# Side-chain replacements in a minibinder against a CdiI immunity domain

The target was a CdiI immunity protein domain-containing protein from Bacillales, and the sequence used may represent a single domain of it.

Target sequence: MKKNASLKHKYMEQEVSYENLKYFIESYFNWSMDFADLENLIEEFKSRELPAYVEGLTQEIEVINELKNWDNVQEFVYLYGQRNLNIKKIECIIELLLTKLHGDK

Starting minibinder, 91 residues: SKELEEAAEDRELVQEILREVKKSFQGGKDLEEILKKYFELVKKLKSLRALKVRLDNVERMAKKTGNPIIEKFYKELEKYVKEQEEKEKAQ

Co-folded model of the target and the binder:
Amino acid sequence: MKKNASLKHKYMEQEVSYENLKYFIESYFNWSMDFADLENLIEEFKSRELPAYVEGLTQEIEVINELKNWDNVQEFVYLYGQRNLNIKKIECIIELLLTKLHGDK
Amino acid sequence: SKELEEAAEDRELVQEILREVKKSFQGGKDLEEILKKYFELVKKLKSLRALKVRLDNVERMAKKTGNPIIEKFYKELEKYVKEQEEKEKAQ
């Protein structure tokens, strides 16, 4: 049960700074990429980006995993990746990011 | 550090590049014109790392679409990236 989902912040949807997630979506996982390549794209991000940016994304993903704000993530992916994904796929993206980013720390 | 500053600049430029490409698609420009603009902007990237990410993305688009215009562009960008790689080795 996901009772520990974080309380929604009244302005989180407008002012949440997920700059590393935004960059990942725009640069590595936009409309031109296949969902099937996501794991490889995460590995490329880890291998090509500076450690500080990889850690920044990791921390953002940890916040998202605590908040469970799937609608906001879906909006990010739509706005910056031009991909209209259902919530199950959004959850899969976050779970895969969490797994891959933690597994190589 | 200088490496962090270059990475931050390249990151902002990549975001600008992708927004400009999106605008061009929404404005109905043809693919060759879009790719020319993309290349002009990509040449402003400071690091070989950022260039290689862009090259990988174009390779994926070429394979996904099979579009000969994109395949030709991939070869042009690949040549440019190799030239930049050789310049860094010579320095």

The site combined helices and loops. Helix 1 of the binder ran from target Leu50 and Tyr53, past Tyr23 and Glu26, to Trp31. Helix 3 met target Tyr28, the loop carrying Ser32 and Asp34, and the charged side chains of Glu44 and Arg48. All structures and binding effects described here were predicted by computation, and none was measured in an experiment.

Each step modified the baseline, meaning the best design up to that point.

## Charged side chains on helices 1 and 3

Step 1 put lysine in place of Arg54, tyrosine in place of Asp56 and leucine in place of Lys64, and the variant ranked lower than the starting design. Binder Asp56 and Lys64 had formed salt bridges with target Arg48 and Asp34, respectively, while Arg54 only grazed target Ser27. Losing those charge pairs may have mattered, but the new complex could not be modelled reliably.

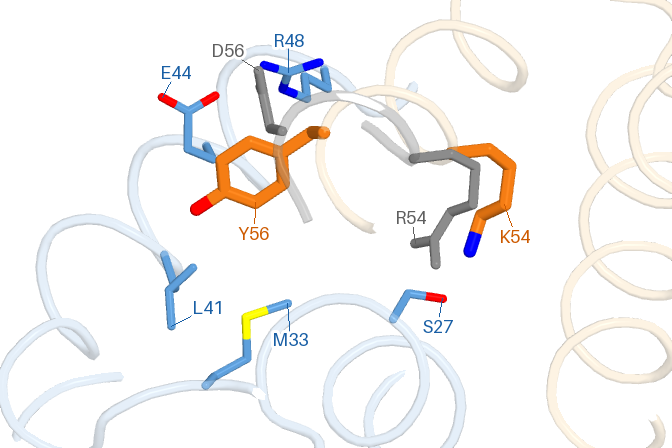
Tyrosine in place of Asp56 and lysine in place of Arg54 near target Ser27, Glu44 and Arg48, with old side chains gray, new ones orange and target residues blue. These views use one predicted model apiece and draw its polar contacts as dashes; the description keeps to bonds found in a majority of the models.

Step 2 introduced phenylalanine in place of Glu3, asparagine in place of Arg11 and tyrosine in place of Lys52. Predicted affinity fell. Binder Arg11 had hydrogen-bonded to target Asn20 while lying against Tyr23 and Tyr53, a span that asparagine is probably too short to cover. Binder Glu3 had rested on target Leu50, and Lys52 had brushed target Arg48. The variant's placement was uncertain, leaving its contacts unknown.

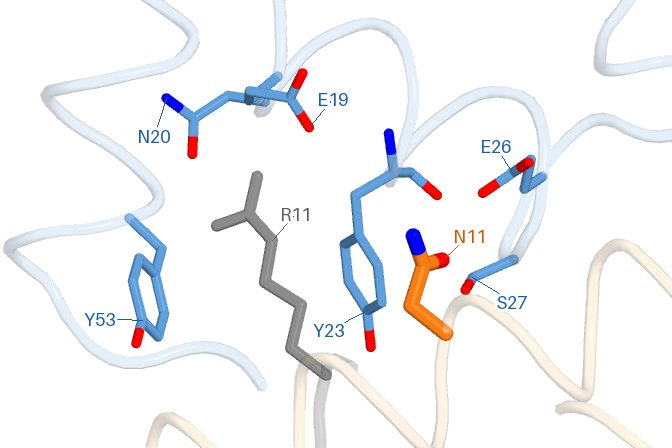
Asparagine in place of Arg11, overlaid on the earlier pose near target Asn20, Tyr23 and Tyr53.

## The middle of helix 1

In step 3, serine in place of Val14 and methionine in place of Gln15 were together predicted to be neutral, so neither was kept. The small serine gave up most of valine's contact with target Tyr23. Methionine exchanged a hydrogen bond to target Glu26 for packing against target Lys22, Tyr23 and Glu26, and binder Arg19 gained a salt bridge to that glutamate. Gains and losses may have cancelled.

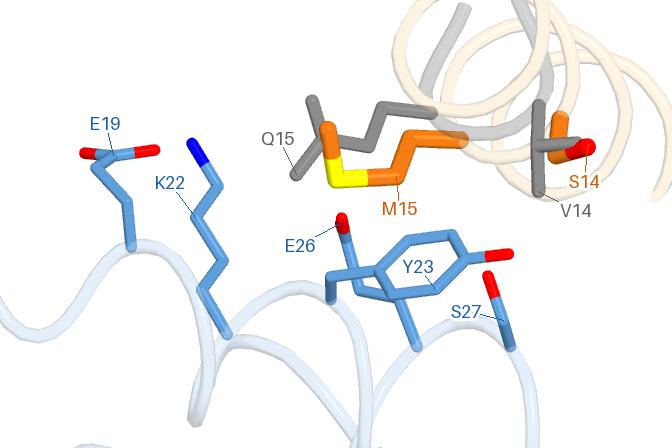
Methionine in place of Gln15 and serine in place of Val14, beside target Lys22, Tyr23 and Glu26.

Step 4 paired methionine in place of Gln15 with isoleucine in place of Val21, and this design was predicted to bind more tightly. Binder Met15 lay against target Tyr23 and Glu26, whereas Ile21, like the valine, made no lasting target contact. A flexible nonpolar chain suits an aromatic surface and may have paid off with binder Val14 intact, although an internal effect of Ile21 was also possible. Both replacements entered the baseline.

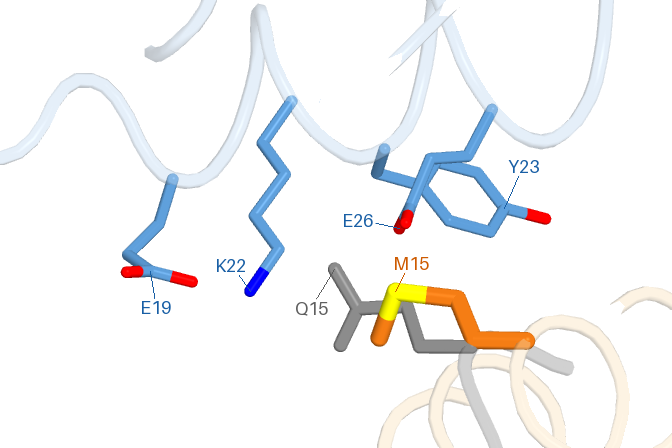
Methionine in place of Gln15, with target Glu19, Lys22, Tyr23 and Glu26.

## Helix 3 and the scaffold behind the interface

With phenylalanine in place of Arg49, tyrosine in place of Asp56 and glutamine in place of Arg60, step 5 ranked far lower. Binder Arg49 had hydrogen-bonded to the backbone of target Arg48, Asp56 had paired with that residue's charge, and Arg60 had paired with target Glu44. No dependable complex emerged, plausibly because the uncharged side chains could not sustain this network.

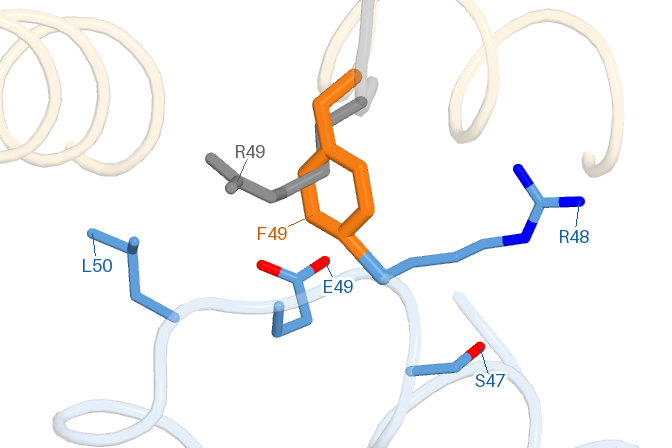
Phenylalanine in place of Arg49, near target Arg48, Glu49 and Leu50.

Step 6 used alanine in place of Ser24, serine in place of Ile34 and glutamate in place of Lys37. It was superior by the score and became the baseline. None of these positions held a steady target contact before or after. Elsewhere, binder Arg49 traded its backbone hydrogen bond for a salt bridge to target Glu49, and binder Leu18 settled against target Glu26. These shifts did not clearly explain the gain.

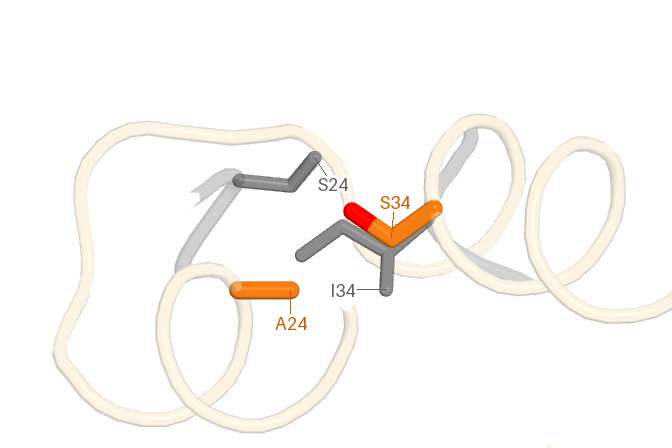
Alanine in place of Ser24 and serine in place of Ile34, with the old binder overlaid on the new pose and no target residue close enough to draw.

Step 7 placed serine in place of Gly27, aspartate in place of Gly28 and glutamate in place of Lys44. Predicted affinity rose, and all three were carried forward. These positions also stayed off the target, though binder Arg54 gained a salt bridge to target Glu26, and binder Leu4 and Met15 reached target Tyr53 and Tyr80, respectively. Replacing glycines may have stiffened the loop after helix 1, but that effect was not isolated.

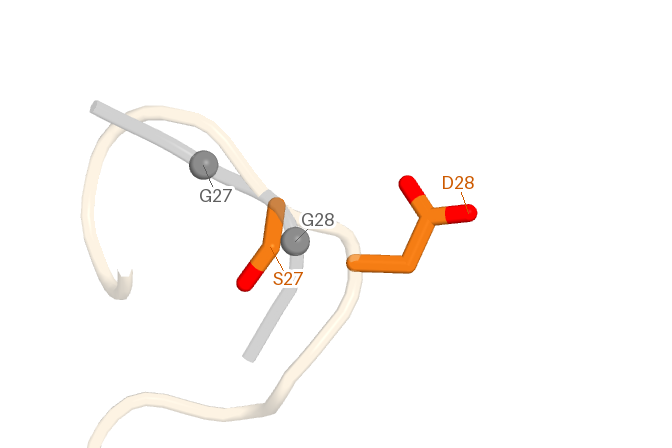
Serine in place of Gly27 and aspartate in place of Gly28, with no target residue near enough to show.

## The patches around target Trp31 and Leu50

Step 8 combined leucine in place of Phe25, tyrosine in place of Arg49 and methionine in place of Asp56, and was predicted to bind far more weakly. Leucine preserved the contact with target Trp31. Binder Arg49, by then back on target Leu50 and the Arg48 backbone, gave way to a tyrosine that bonded to target Glu49 instead. Methionine touched target Tyr28 and Arg48 but could not form aspartate's salt bridge. A poorer hold on target Arg48 was a likely cause.

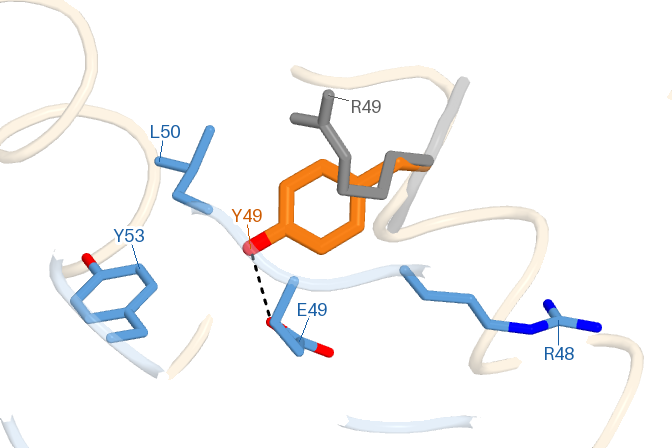
Tyrosine in place of Arg49, among target Arg48, Glu49, Leu50 and Tyr53.

Tyrosine in place of Glu3 and valine in place of Met61 made step 9 far inferior by the score. In the baseline, binder Glu3 lay on target Leu50 and binder Met61 on target Trp31. Valine is short and less suited to a helix, so it may have failed to reach the tryptophan. Without a trustworthy model of the complex, neither replacement could be singled out.

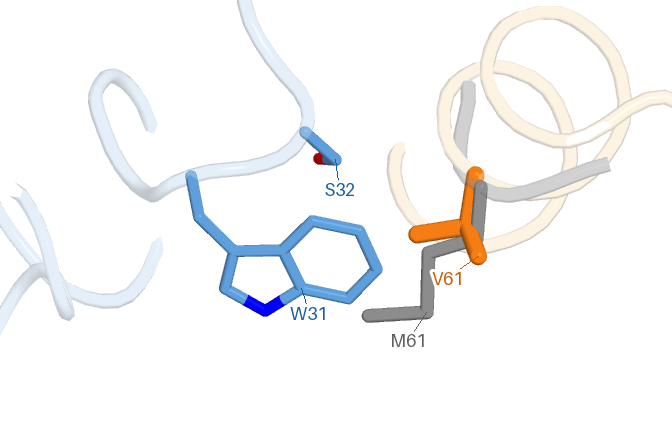
Valine in place of Met61, next to target Trp31 and Ser32.

Isoleucine in place of Leu18 and tyrosine in place of Met61 made step 10 rank far higher, and both joined the baseline. Binder Tyr61 covered target Ser32 as well as Trp31, and its broad ring plausibly suited that loop better than methionine or valine. Binder Ile18 kept the contact with target Glu26 but not Tyr80, while binder Lys22 took over from Arg54 in the salt bridge to that glutamate. Either replacement could have contributed.

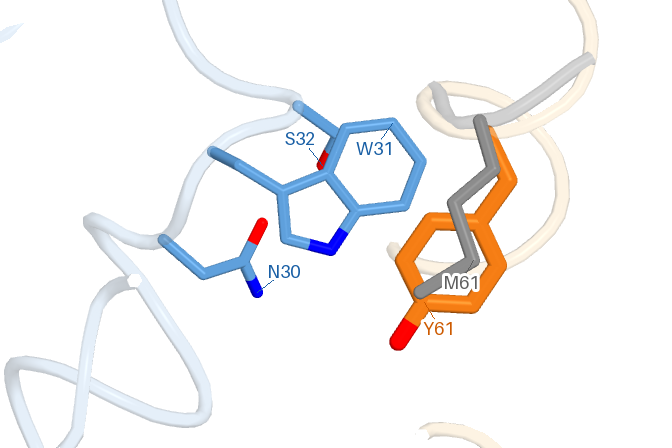
Tyrosine in place of Met61, next to target Asn30, Trp31 and Ser32.

## The surface around target Tyr23, Arg48 and Tyr53

Step 11 brought tyrosine in place of Ala7, asparagine in place of Arg11 and glutamate in place of Arg49, and predicted affinity fell sharply. Binder Ala7 had fitted against target Leu50 and Tyr53, and the arginines had hydrogen-bonded to target Asn20 and the Arg48 backbone. The variant could not be positioned with confidence. Besides the loss of both arginines, a new negative charge near target Glu49 may have hurt.

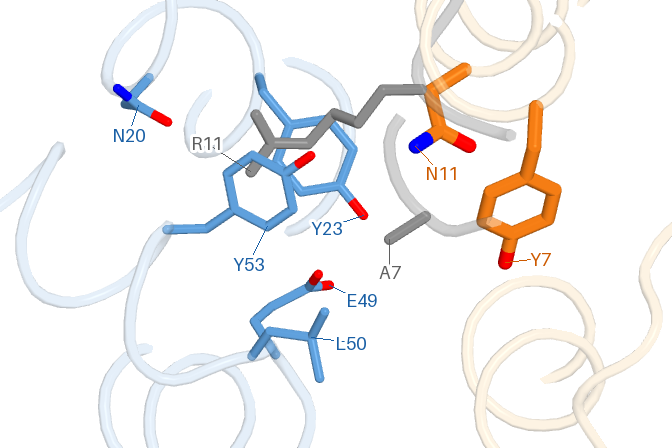
Asparagine in place of Arg11 and tyrosine in place of Ala7, overlaid on the earlier pose near target Asn20, Tyr23, Leu50 and Tyr53.

In step 12, phenylalanine in place of Leu4, tyrosine in place of binder Lys22 and tyrosine in place of Arg49 were predicted to be strongly deleterious. Phenylalanine made fuller contact with target Leu50, but binder Tyr22 leaned on target Gln82 and the salt bridge to Glu26 disappeared. Binder Tyr49 again engaged target Glu49 instead of Arg48. The added aromatic packing apparently did not repay the lost polar contacts.

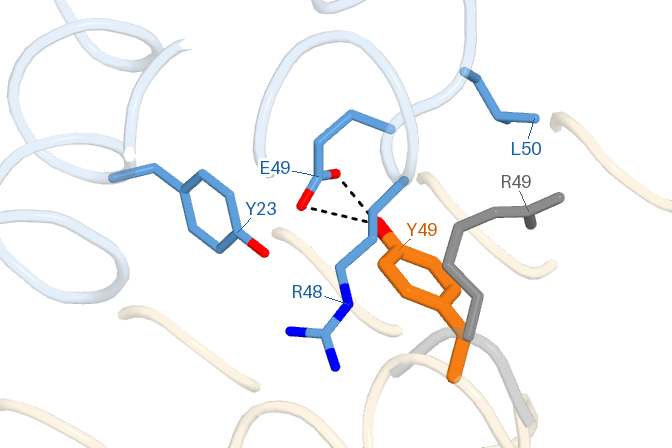
Tyrosine in place of Arg49, with target Tyr23, Arg48, Glu49 and Leu50.

Step 13, with leucine in place of Arg11 and tyrosine in place of Lys52, ranked far lower. Binder Lys52 had only skimmed target Arg48, which made the loss of binder Arg11 the likelier cause. Leucine can pack against tyrosines but has no side-chain group to hydrogen-bond with target Asn20. The modelled complex was too uncertain to confirm this.

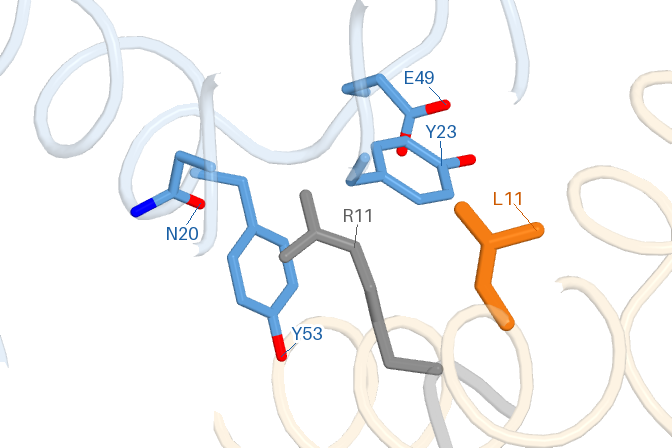
Leucine in place of Arg11, superimposed on the earlier pose beside target Asn20, Tyr23 and Tyr53.

Step 14 tested alanine in place of Arg11, tyrosine in place of Ile18 and valine in place of Tyr61. The variant was predicted to bind much more weakly. It shortened the side chains that had covered target Tyr23, Tyr53 and Trp31, and added bulk where isoleucine had met target Glu26. No reliable arrangement was found, and any of these changes could have been responsible.

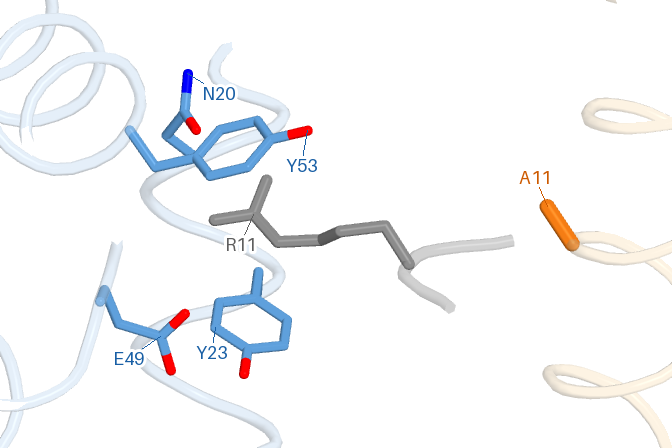
Alanine in place of Arg11, laid over the earlier pose with target Asn20, Tyr23 and Tyr53.

Methionine in place of Leu4, leucine in place of Ile18 and serine in place of Arg54 left predicted affinity about level in step 15, and the baseline stood. Binder Met4 packed against target Ala52 and Tyr53, where leucine had made only glancing contact, and binder Met15 gained packing around target Tyr23. However, the hydrogen bond from binder Arg54 to target Ser27 vanished, as did the salt bridge from binder Lys22 to target Glu26, which Leu18 scarcely reached. The tolerated return to leucine suggested, without proving, that Tyr61 had mattered more in step 10.

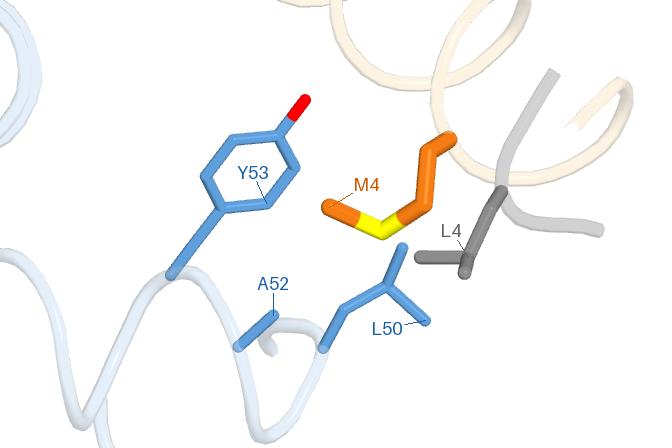
Methionine in place of Leu4, near target Leu50, Ala52 and Tyr53.

Step 16 joined tyrosine in place of Ala7, isoleucine in place of Arg11 and tyrosine in place of Asp56, and was far inferior by the score. Binder Tyr7 kept alanine's packing partners and added hydrogen bonds to target Tyr23 and Glu49, but Ile11 held none of arginine's contacts. Binder Tyr56 lay against target Tyr28, Glu44 and Arg48 without the former salt bridge. The new contacts seemed a poor exchange for those of the charged residues.

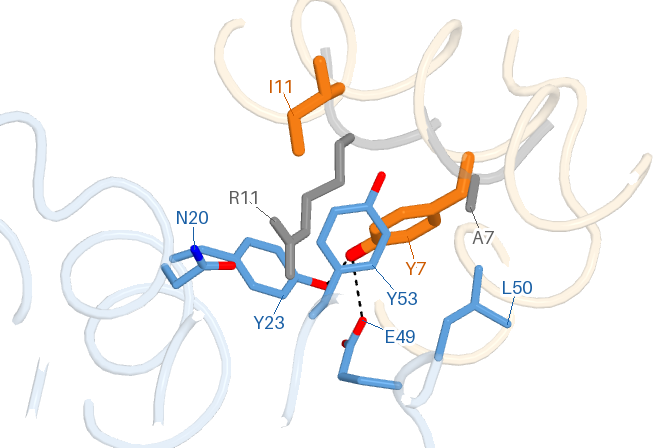
Tyrosine in place of Ala7 and isoleucine in place of Arg11, among target Asn20, Tyr23, Glu49 and Tyr53.

With valine in place of Ala7 and phenylalanine in place of Arg49, step 17 ranked far below the baseline. Valine retained target Leu50 but lost Tyr53. Phenylalanine rested on target Arg48 and Glu49 without the backbone hydrogen bond, and binder Val53 lost contact with target Arg48. As with tyrosine at this position, a ring appeared unable to stand in for arginine.

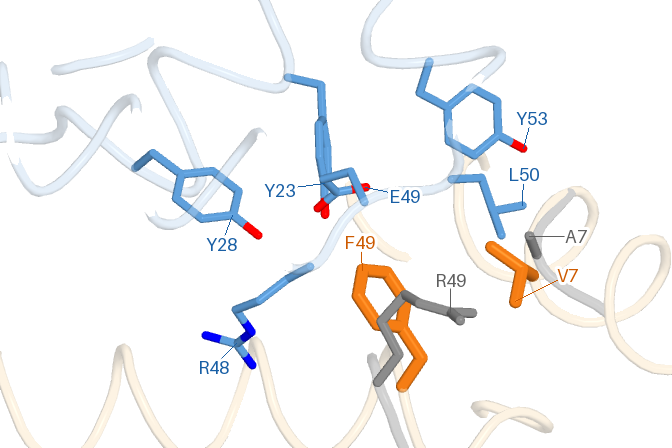
Phenylalanine in place of Arg49 and valine in place of Ala7, with target Arg48, Glu49, Leu50 and Tyr53.

## The interface as a whole

The best design came from step 10 and also carried the replacements from steps 4, 6 and 7. It ranked far higher than the start, and its interface was predicted with confidence.

Final sequence: SKELEEAAEDRELVMEIIREIKKAFQSDKDLEESLKEYFELVKELKSLRALKVRLDNVERYAKKTGNPIIEKFYKELEKYVKEQEEKEKAQ

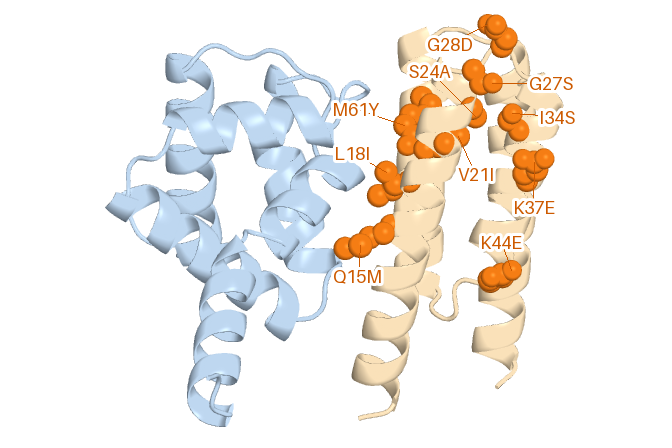
The whole final complex, with the target pale blue, the binder pale orange and side chains that differ from the start as orange spheres.

The predictions favored arginine at binder positions 11 and 49, where a long side chain could both pack and hydrogen-bond. Arg11 served target Asn20, Tyr23 and Tyr53, while Arg49 served target Arg48 and Leu50. They also favored aspartate at binder position 56, opposite target Arg48. Every variant that replaced one of these ranked lower, although each carried other replacements too.

At the target's Trp31 loop, the preferred design offered aromatic rings from binder Tyr61 and Phe25. It kept a small Ala7 against target Leu50 and Tyr53, and nonpolar Val14 and Val53 against target Tyr23 and Tyr28, respectively. Positive charges at binder positions 22, 60 and 64 paired with target Glu26, Glu44 and Asp34. Binder positions 4, 18 and 54 appeared more tolerant, and changes away from the interface also improved the ranking.

The predictions disfavored combinations that enlarged binder Ala7, put valine at position 61, or traded the charged contacts around target Arg48 and Tyr53 for aromatic or aliphatic bulk.